The target is a DUF302 domain-containing protein from Sulfobacillus benefaciens.

Target sequence: MRGRGCKGMDKPFVVYEVPANPDIAVDQLTSVITSRKLVQYLVVNHRRDMTDNGVVDPPWAYTVIFGNPGAGAKFMATSPRVVSDLPVRIGIHGDAHRSVLVYHRMEHLLGLHDERLLVAGKAVDQLVEDLCQTVGGQVLEDELQ

Starting minibinder sequence: SDMSPKELLDFMIDLVSKRLEEARKEGGSEKIIKLLEEFKERLEKLLNSKKPATYDEVEKVHDDFAYDYFFNIDPKDASEAQLNMMYKIGKALN

Backbone model:
């Protein structure tokens, strides 16, 4: 009976849909991140940066970078190289009516470094799932291929 | 894993009981000991329930415990013994 244990290793990305444009979605997400005792490190505004560099009709997109230093300390004590895939990053892209939130499944990424971190990655995935659902996200079952 | 929910509960209770005994002997932090005690209690409640526990119910008790450990326990109180126990449980749940 191996079926239940394969989810995280076969689907490296998690995708949510939010019924709000990316400017609203990013504000909602960052507000929830702050309320959850998480550290917000950076928000990359791709449309602004591309516009400033002459791109016509750039995509409406953000990358939100955040984490929990205490948890990160535990992960890095186990496997220092995991630093290449921390902190957590959520991408946001969309249009006037909806946004797509996408991130790497952390059970997958942390487990690639050290299988003892599979449980840690699943715990991080639970945290990120809560964030996405709190901002009104509905999970999309389709794979990004 | 090929374990039934009952077999999983028996296995997990055995591991957490041993870890709890070790933590008490080491003078482990009160927060770790309390977390282990709560985990054990919830597993025992599922095992002793009139209605047989489902896999999803066992997994939820484990996932709540793991979440608390990684996000609420101070890094200075983290230990390799804790990680090893959680790894064994995670393998059995998969």
């Amino acid at each position: 009976m191996r079926g239940r244990g394969c989810k995280g290793m076969d689907k490296p990305f998690v995708v949510y849909e939010v019924p709000a444009n990316p400017d609203i979605a990013v504000d909602q997400l960052t507000s929830v991140i702050t309320s959850r005792k998480l550290v917000q490190y950076l928000v990359v505004n791709h449309r602004r940066d591309m516009t400033d560099n002459g791109v016509v009709d750039p995509p409406w997109a953000y990358t939100v970078i955040f984490g929990n230093p205490g948890a990160g300390a535990k992960f890095m004590a186990t496997s220092p190289r995991v630093v290449s895939d921390l902190p957590v990053r959520i991408g946001i892209h969309g249009d006037a009516h909806r946004s797509v939130l996408v991130y790497h499944r952390m059970e997958h990424l942390l487990g690639l470094h050290d299988e003892r971190l599979l449980v840690a990655g699943k715990a991080v995935d639970q945290l990120v799932e809560d964030l996405c659902q709190t901002v009104g996200g509905q999970v999309l079952e389709d794979e990004l291929q | 894993s090929d374990m039934s929910p009952k077999e999983l509960l028996d296995f997990m209770i055995d591991l957490v009981s041993k870890r709890l005994e070790e933590a008490r002997k080491e003078g482990g932090s009160e927060k770790i000991i309390k977390l282990l005690e709560e985990f054990k209690e919830r597993l025992e409640k599922l095992l002793n329930s009139k209605k047989p526990a489902t896999y999803d119910e066992v997994e939820k008790v484990h996932d709540d415990f793991a979440y608390d450990y990684f996000f609420n326990i101070d890094p200075k109180d983290a230990s390799e013994a804790q990680l090893n126990m959680m790894y064994k449980i995670g393998k059995a749940l998969n």

All structures and binding effects described here are computed predictions, and none is an experimental measurement.

We begin with the binder change p.Leu83Tyr, in helix 4, where leucine rests against target Thr78 and Arg116. Relative to the starting design, which serves as the parent, the mutant is classified as neutral for predicted affinity. Tyrosine keeps both contacts and adds a hydrogen bond to the Arg116 backbone. Elsewhere, binder Tyr67 picks up target Gln126, while binder Glu80 loses its salt bridge to Arg116. The gains and the loss may cancel, and Leu83 stays.

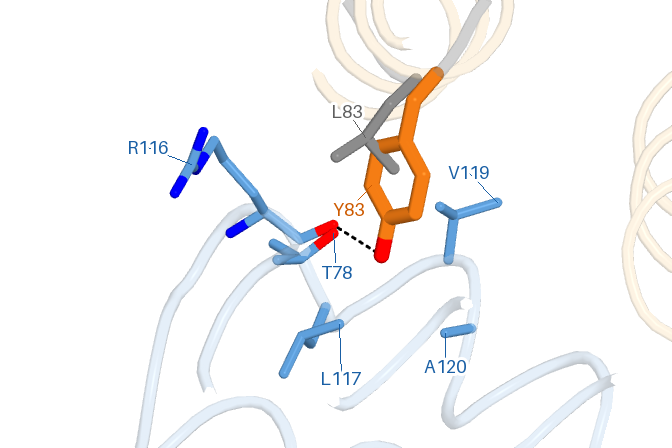
The p.Leu83Tyr site, with the old side chain in gray, the new one in orange, and target residues including Thr78 and Arg116 in blue. Each close-up shows one of several predicted models, with close polar atoms joined by dashes; the text follows the consensus of the predictions, so the two can differ.

The next mutant combines p.Phe70Lys and p.Asp74Asn. Binder Phe70, in helix 3, nestles against target Phe75, Val119 and Ala120 and hydrogen-bonds through its backbone to target Lys74, which the binder's loop residue Asp74 only grazes. With these changes, the binder is expected to bind far less tightly. No reliable bound arrangement emerges. Placing a charge in a nonpolar patch is the likely cause, although the two changes are not tested separately. Both are dropped.

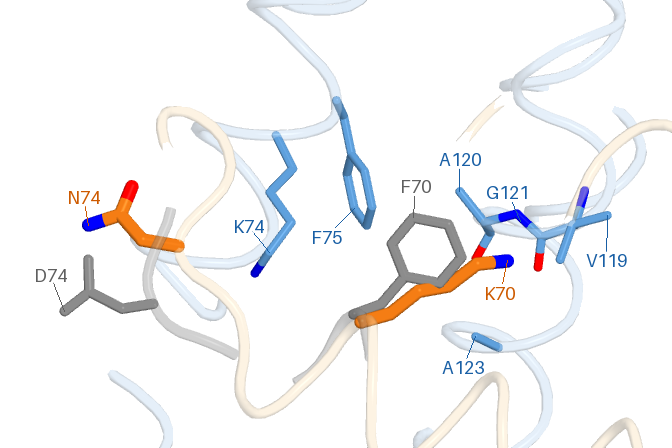
Changes p.Phe70Lys and p.Asp74Asn laid onto the parent's pose, near target Lys74, Phe75, Val119 and Ala120.

Now consider p.Phe71Ile in helix 3. The phenylalanine touches target Asn68, Ala71, Ala123, Val124 and Leu127. Versus the parent, the mutant is predicted to bind about equally well. Isoleucine still reaches Ala123, Val124 and Leu127, and its backbone hydrogen-bonds to Asn68, with small adjustments among nearby binder residues. A branched hydrophobic side chain seems able to stand in for the ring, but the parent retains Phe71.

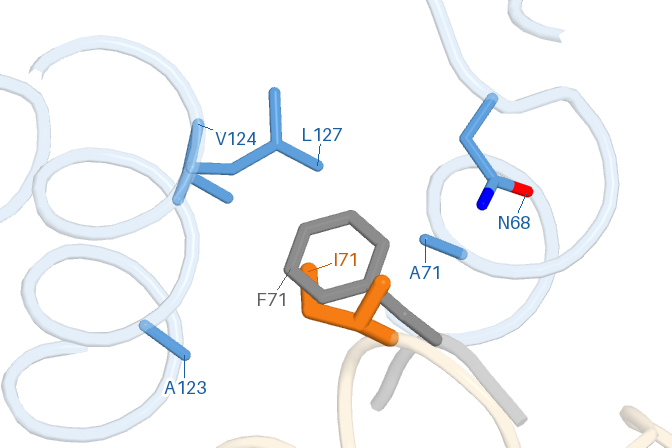
The p.Phe71Ile site among target Asn68, Ala71, Ala123, Val124 and Leu127.

In p.Glu59Gln, helix 3 gives up a carboxylate that forms salt bridges with target Arg4 and Lys122. In the predictions, this change appears to be neutral. Glutamine loses both bridges and merely brushes Lys122, while binder Tyr67 gains contact with target Gln126. Binder Asp56 and Asp63 pair with the same two target residues, which may make this charge dispensable. The parent keeps Glu59.

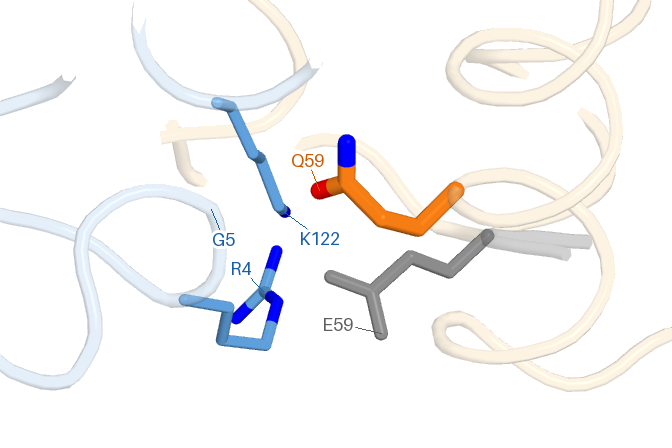
The p.Glu59Gln site beside target Arg4, Gly5 and Lys122.

Two helix 3 rings are exchanged in p.Tyr69Phe with p.Phe71His. Tyr69 lies against target Lys74, and Phe71 covers the patch around target Ala123, Val124 and Leu127. Carrying both changes, the binder is predicted to be severely impaired in relation to the parent. It cannot be placed on the target with confidence. Since isoleucine is tolerated at position 71, histidine's polarity is a reasonable suspect, though removing the Tyr69 hydroxyl could also matter. Neither change is kept.

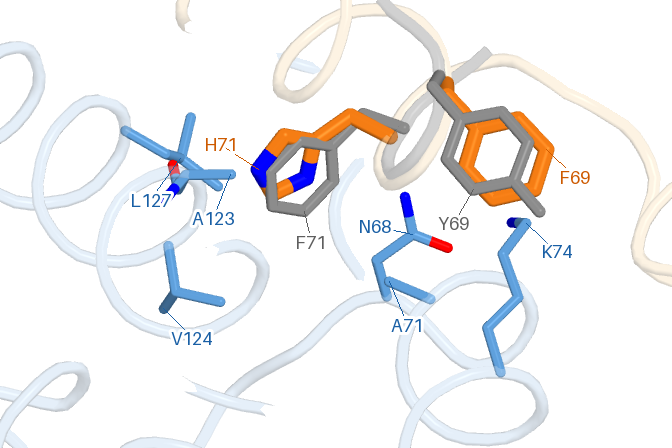
Changes p.Tyr69Phe and p.Phe71His, with target Asn68, Lys74, Ala123, Val124 and Leu127.

Take p.Tyr67Gln together with p.Tyr87Ser. Tyr67 in helix 3 touches target Leu127, while Tyr87 in helix 4 lies along target Glu115 and Arg116 and hydrogen-bonds to Glu115. The binder is modified at both sites, and its predicted affinity holds steady. However, it docks differently, with Gln67 against target Arg36 and Ser87 just reaching target Gln126. A similar outcome thus need not mean a similar interface. The parent stands.

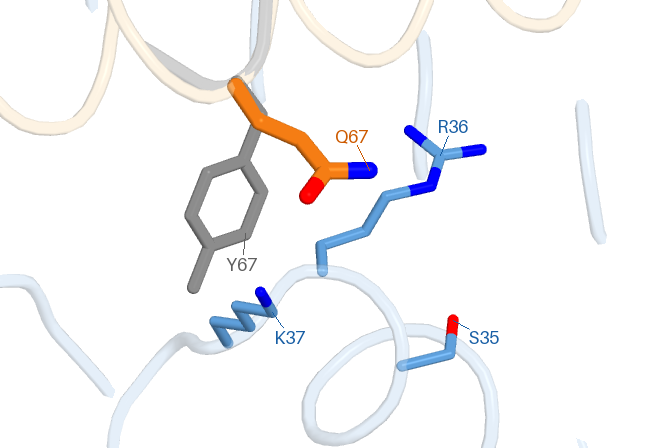
The p.Tyr67Gln site near target Ser35, Arg36 and Lys37, with the parent laid onto the mutant's pose.

The change p.Tyr87His replaces that same helix 4 tyrosine, the partner of target Glu115 and Arg116. This mutant is classified as affinity-enhancing in the prediction. Histidine stays against both residues but lacks the hydrogen bond to Glu115. A smaller polar ring may suit this charged surface better, although no added contact explains the gain. The mutant with His87 becomes the parent.

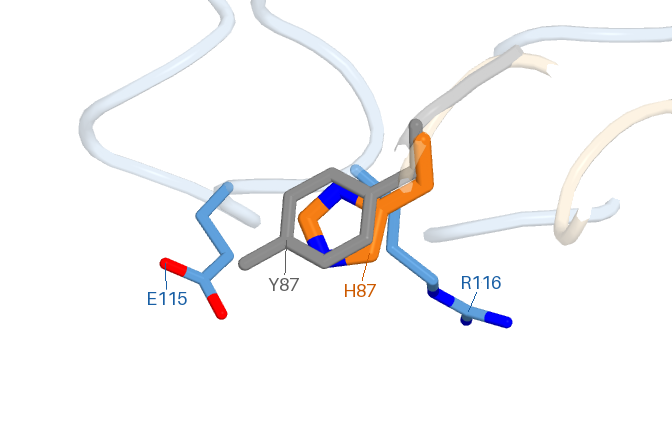
The p.Tyr87His site against target Glu115 and Arg116.

On this parent, p.Ser29Ala is paired with p.Tyr67Gln. Ser29 sits in a loop without lasting target contact, and Tyr67 now touches target Gln126 and Leu127. With this pair, the binder is expected to bind much less tightly. It shifts to another pose, in which Gln67 meets target Lys37. Losing the ring may loosen the original placement in this sequence, or the loop change may act indirectly. The pair is discarded.

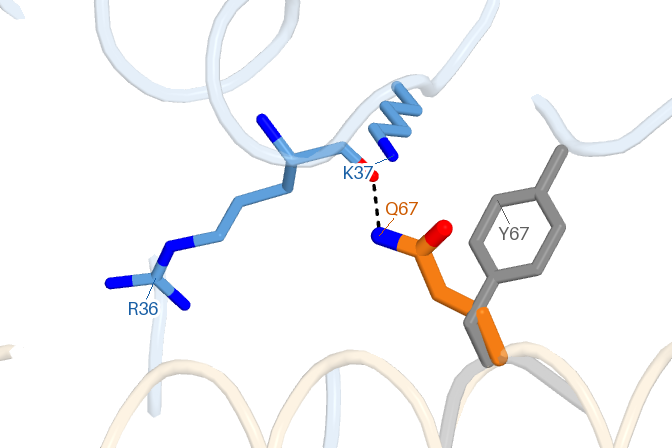
The p.Tyr67Gln site near target Arg36 and Lys37, with the parent superimposed on the mutant's pose.

Another mutant joins p.Met12Ala to p.Tyr67Gln. Met12, in helix 1, has no stable contact with the target, whereas Tyr67 lies on target Gln126 and Leu127. Versus the parent, this mutant is predicted to bind better. Gln67 rests on target Ala123 and hydrogen-bonds to its backbone. Binder Asp63 gains packing and a hydrogen bond with target Gln126, while binder Phe70 stops packing against target Lys74.

The new hydrogen bonds plausibly help. Yet Gln67 has now accompanied three different outcomes, so its effect seems to depend on context, and neither change earns the credit alone. Ala12 and Gln67 both join His87 in the parent.

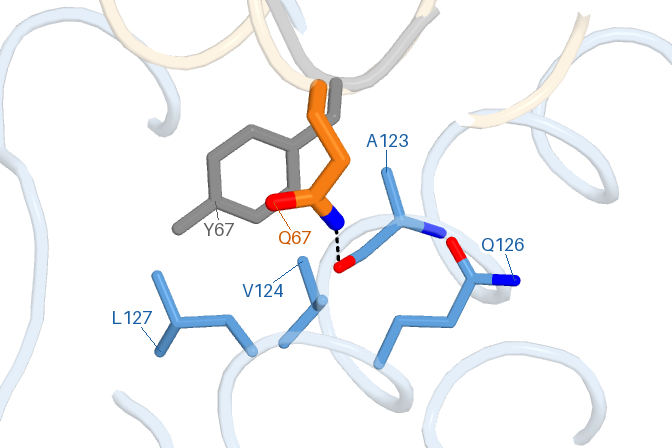
The p.Tyr67Gln site with target Ala123, Val124, Gln126 and Leu127.

Next come p.Glu41Ser in helix 2 and p.Lys50Pro in a loop. Neither original residue engages the target consistently. Carrying both, the binder is essentially unchanged in modelled binding. The replacements also stay clear of the interface, and the loop apparently accommodates proline's restricted backbone. They are not carried forward.

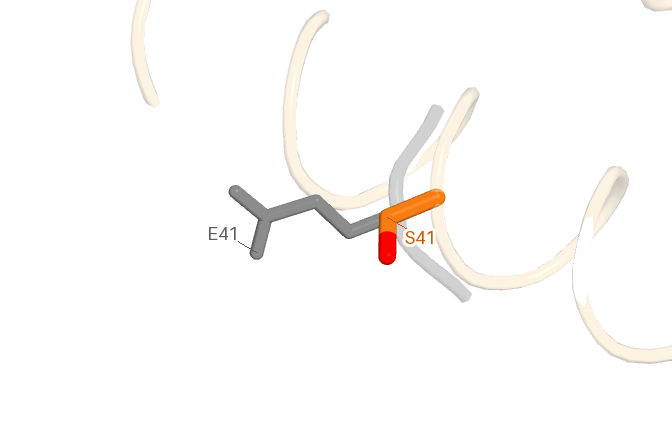
The p.Glu41Ser site, with no target residue near enough to draw.

The change p.Asp74Glu lengthens an acidic binder loop residue that, in this parent, has no persistent target partner. With the binder so modified, its computed affinity holds steady. The extra methylene preserves the charge and brings no new contact, which probably explains the result. Asp74 remains.

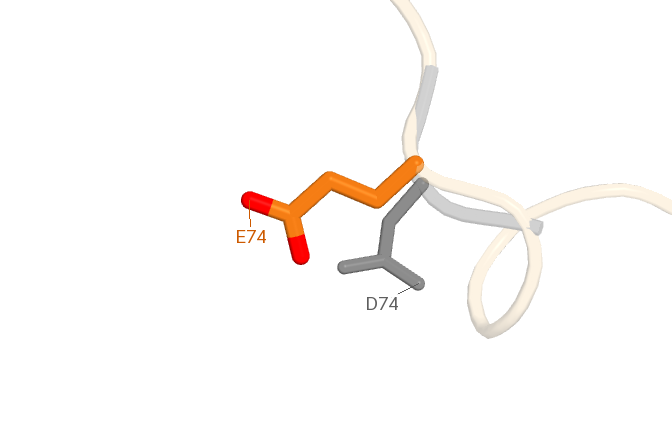
The p.Asp74Glu site, with no target residue in drawing range.

The same exchange is made in helix 1 as p.Asp10Glu, at a residue with no regular target contact. The predicted classification is affinity-neutral. Glutamate finds no partner on the target either, and such a conservative swap presumably leaves the helix intact. The parent is unaltered.

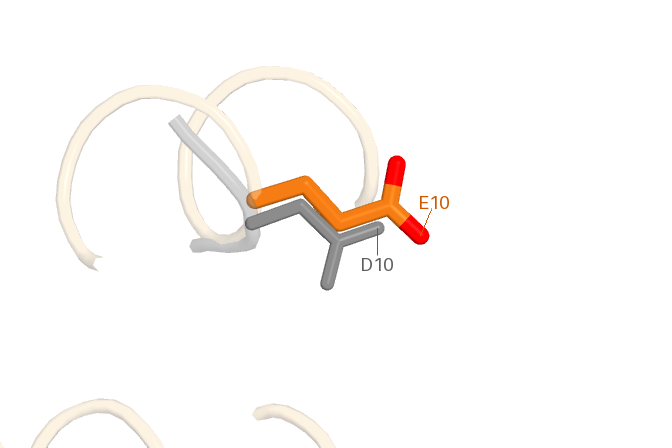
The p.Asp10Glu site, without any target residue close enough to show.

Back in helix 3, p.Glu59Gln is combined with p.Ala66Trp. Glu59 bridges to target Arg4 and Lys122, and Ala66 lightly touches target Val119 and Ala123. With both changes, the binder is expected to bind far less tightly. Its pose alters, leaving Trp66 on target Ala123 and Gln126 and Gln59 at the edge of target Arg36. Because p.Glu59Gln alone is neutral in an earlier parent, suspicion falls on tryptophan, which may be too bulky for alanine's space. The mutant is set aside.

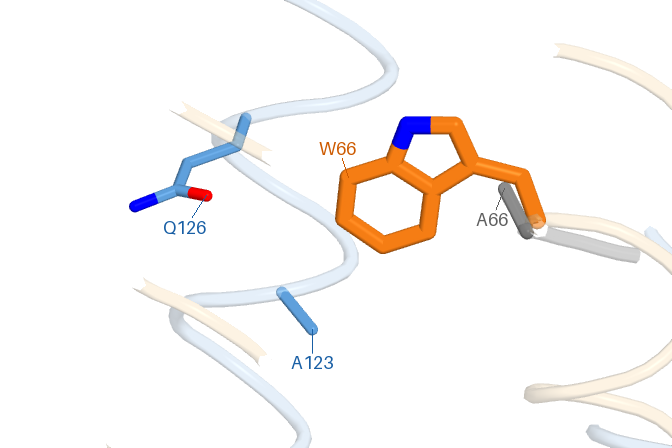
The p.Ala66Trp site by target Ala123 and Gln126, with the parent laid onto the mutant's pose.

Consider p.Asp2Asn, near the binder's amino terminus, with p.Glu41Ser in helix 2. Neither old side chain holds on to the target. Versus the parent, the mutant is modelled as binding about equally well. Asn2 and Ser41 form no lasting contacts, suggesting that these two negative charges matter little to recognition. Neither change is adopted.

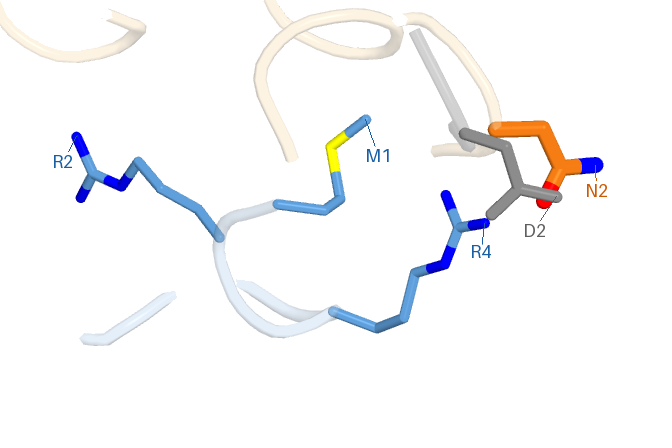
The p.Asp2Asn site with target Met1, Arg2 and Arg4.

A charge reversal in helix 2, p.Glu38Lys, accompanies the loop change p.Asp74Glu. Both original residues lack steady target contacts. According to the predictions, the combination appears to be neutral. The new residues likewise stay off the target, so the reversed charge is probably too remote to be felt. The parent continues as before.

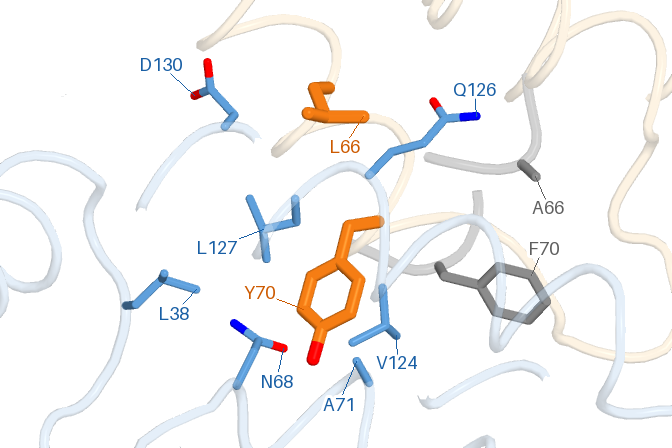
The p.Asp74Glu site in this double mutant, with no target residue near enough to include.

Now p.Ala66Leu and p.Phe70Tyr enlarge residues on successive turns of helix 3. Ala66 skims target Val119 and Ala123, while the Phe70 ring sits against target Phe75, Val119 and Ala120. Carrying these changes, the binder is greatly impaired in predicted binding. It settles differently, with Leu66 on target Gln126 and Leu127 and Tyr70 on target Ala71, Val124 and Leu127. The original fit may lack room for leucine, for the polar hydroxyl, or for both. Ala66 and Phe70 stay.

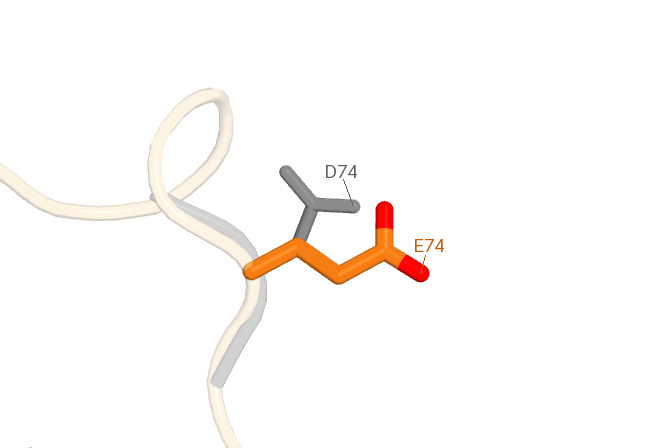
Changes p.Ala66Leu and p.Phe70Tyr, with target residues including Ala71, Val124, Gln126 and Leu127.

The change p.Glu57Gln neutralizes a helix 3 residue that makes no sustained target contact. The binder's predicted affinity holds steady through this modification. Gln57 also remains unengaged, although binder Glu59 gains some packing against target Arg4. Even on an interface helix, a side chain without a partner can evidently vary with little effect. The change is not retained.

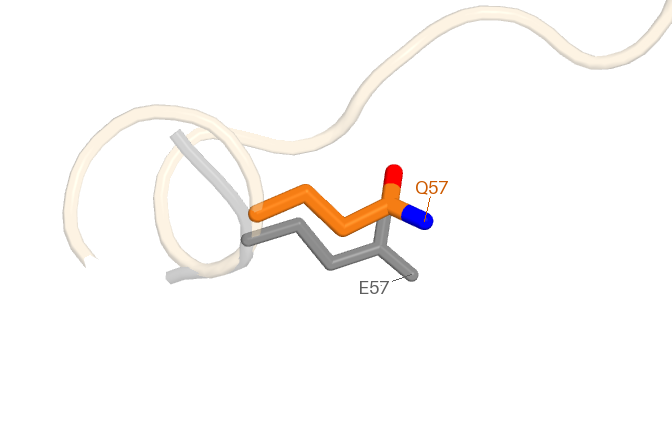
The p.Glu57Gln site, with no target residue close enough to appear.

In p.Glu59Ala, the helix 3 side chain that pairs with target Arg4 and Lys122 is cut back to a methyl group. The prediction classifies this mutant as strongly affinity-reducing. No dependable pose is found. Lost charge alone is a poor explanation, since glutamine also removes it and is tolerated. A long polar side chain may be what matters, or this parent may rely on the salt bridges more than the starting design does. Glu59 is kept.

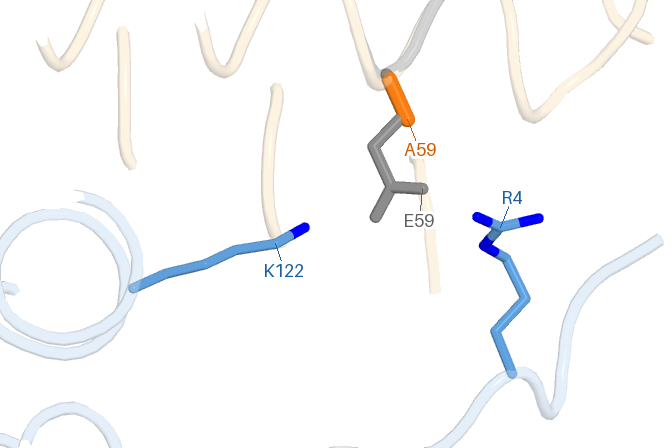
The p.Glu59Ala mutant laid onto the parent's pose, beside target Arg4 and Lys122.

The best design overall carries p.Met12Ala, p.Tyr67Gln and p.Tyr87His. It is predicted to bind far better than the starting design, and its interface is modelled with confidence.

Final sequence: SDMSPKELLDFAIDLVSKRLEEARKEGGSEKIIKLLEEFKERLEKLLNSKKPATYDEVEKVHDDFAQDYFFNIDPKDASEAQLNMMHKIGKALN

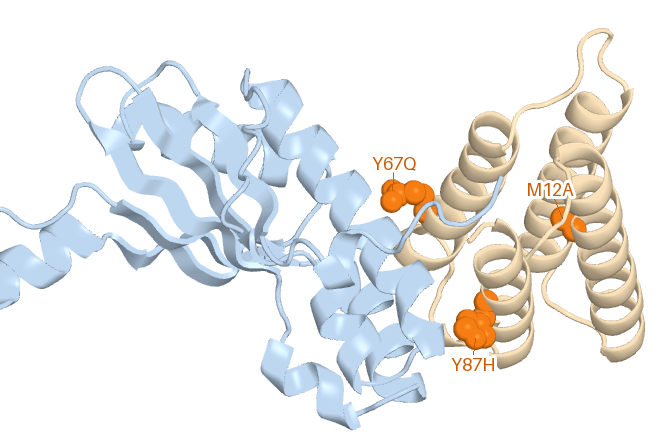
The whole final complex, with the target in pale blue, the binder in pale orange, and side chains that differ from the start as orange spheres.

For this target, the predictions favor a hydrophobic center on binder helix 3. Phe70 covers target Phe75, Val119 and Ala120, and Phe71 covers the patch around target Ala123, Val124 and Leu127, where isoleucine also serves. A small alanine sits beside them at position 66, and the backbones of binder residues 69, 70 and 73 hydrogen-bond to target Lys74.

Around this center, the predictions favor mostly polar partners. Binder Asp56, Glu59 and Asp63 meet target Arg4 and Lys122, with a long polar side chain preferred at 59. Binder Gln67 reaches the backbone of target Ala123, but its benefit is seen only alongside Ala12. On helix 4, Glu80, Leu83 and Asn84 gather around target Arg116, and histidine is preferred to tyrosine at 87.

The predictions argue against alanine at 59 and, on the less direct evidence of double mutants, against bulk at 66 and charged or more polar side chains at 70 and 71. Mutants confined to positions away from the interface offer no predicted gain.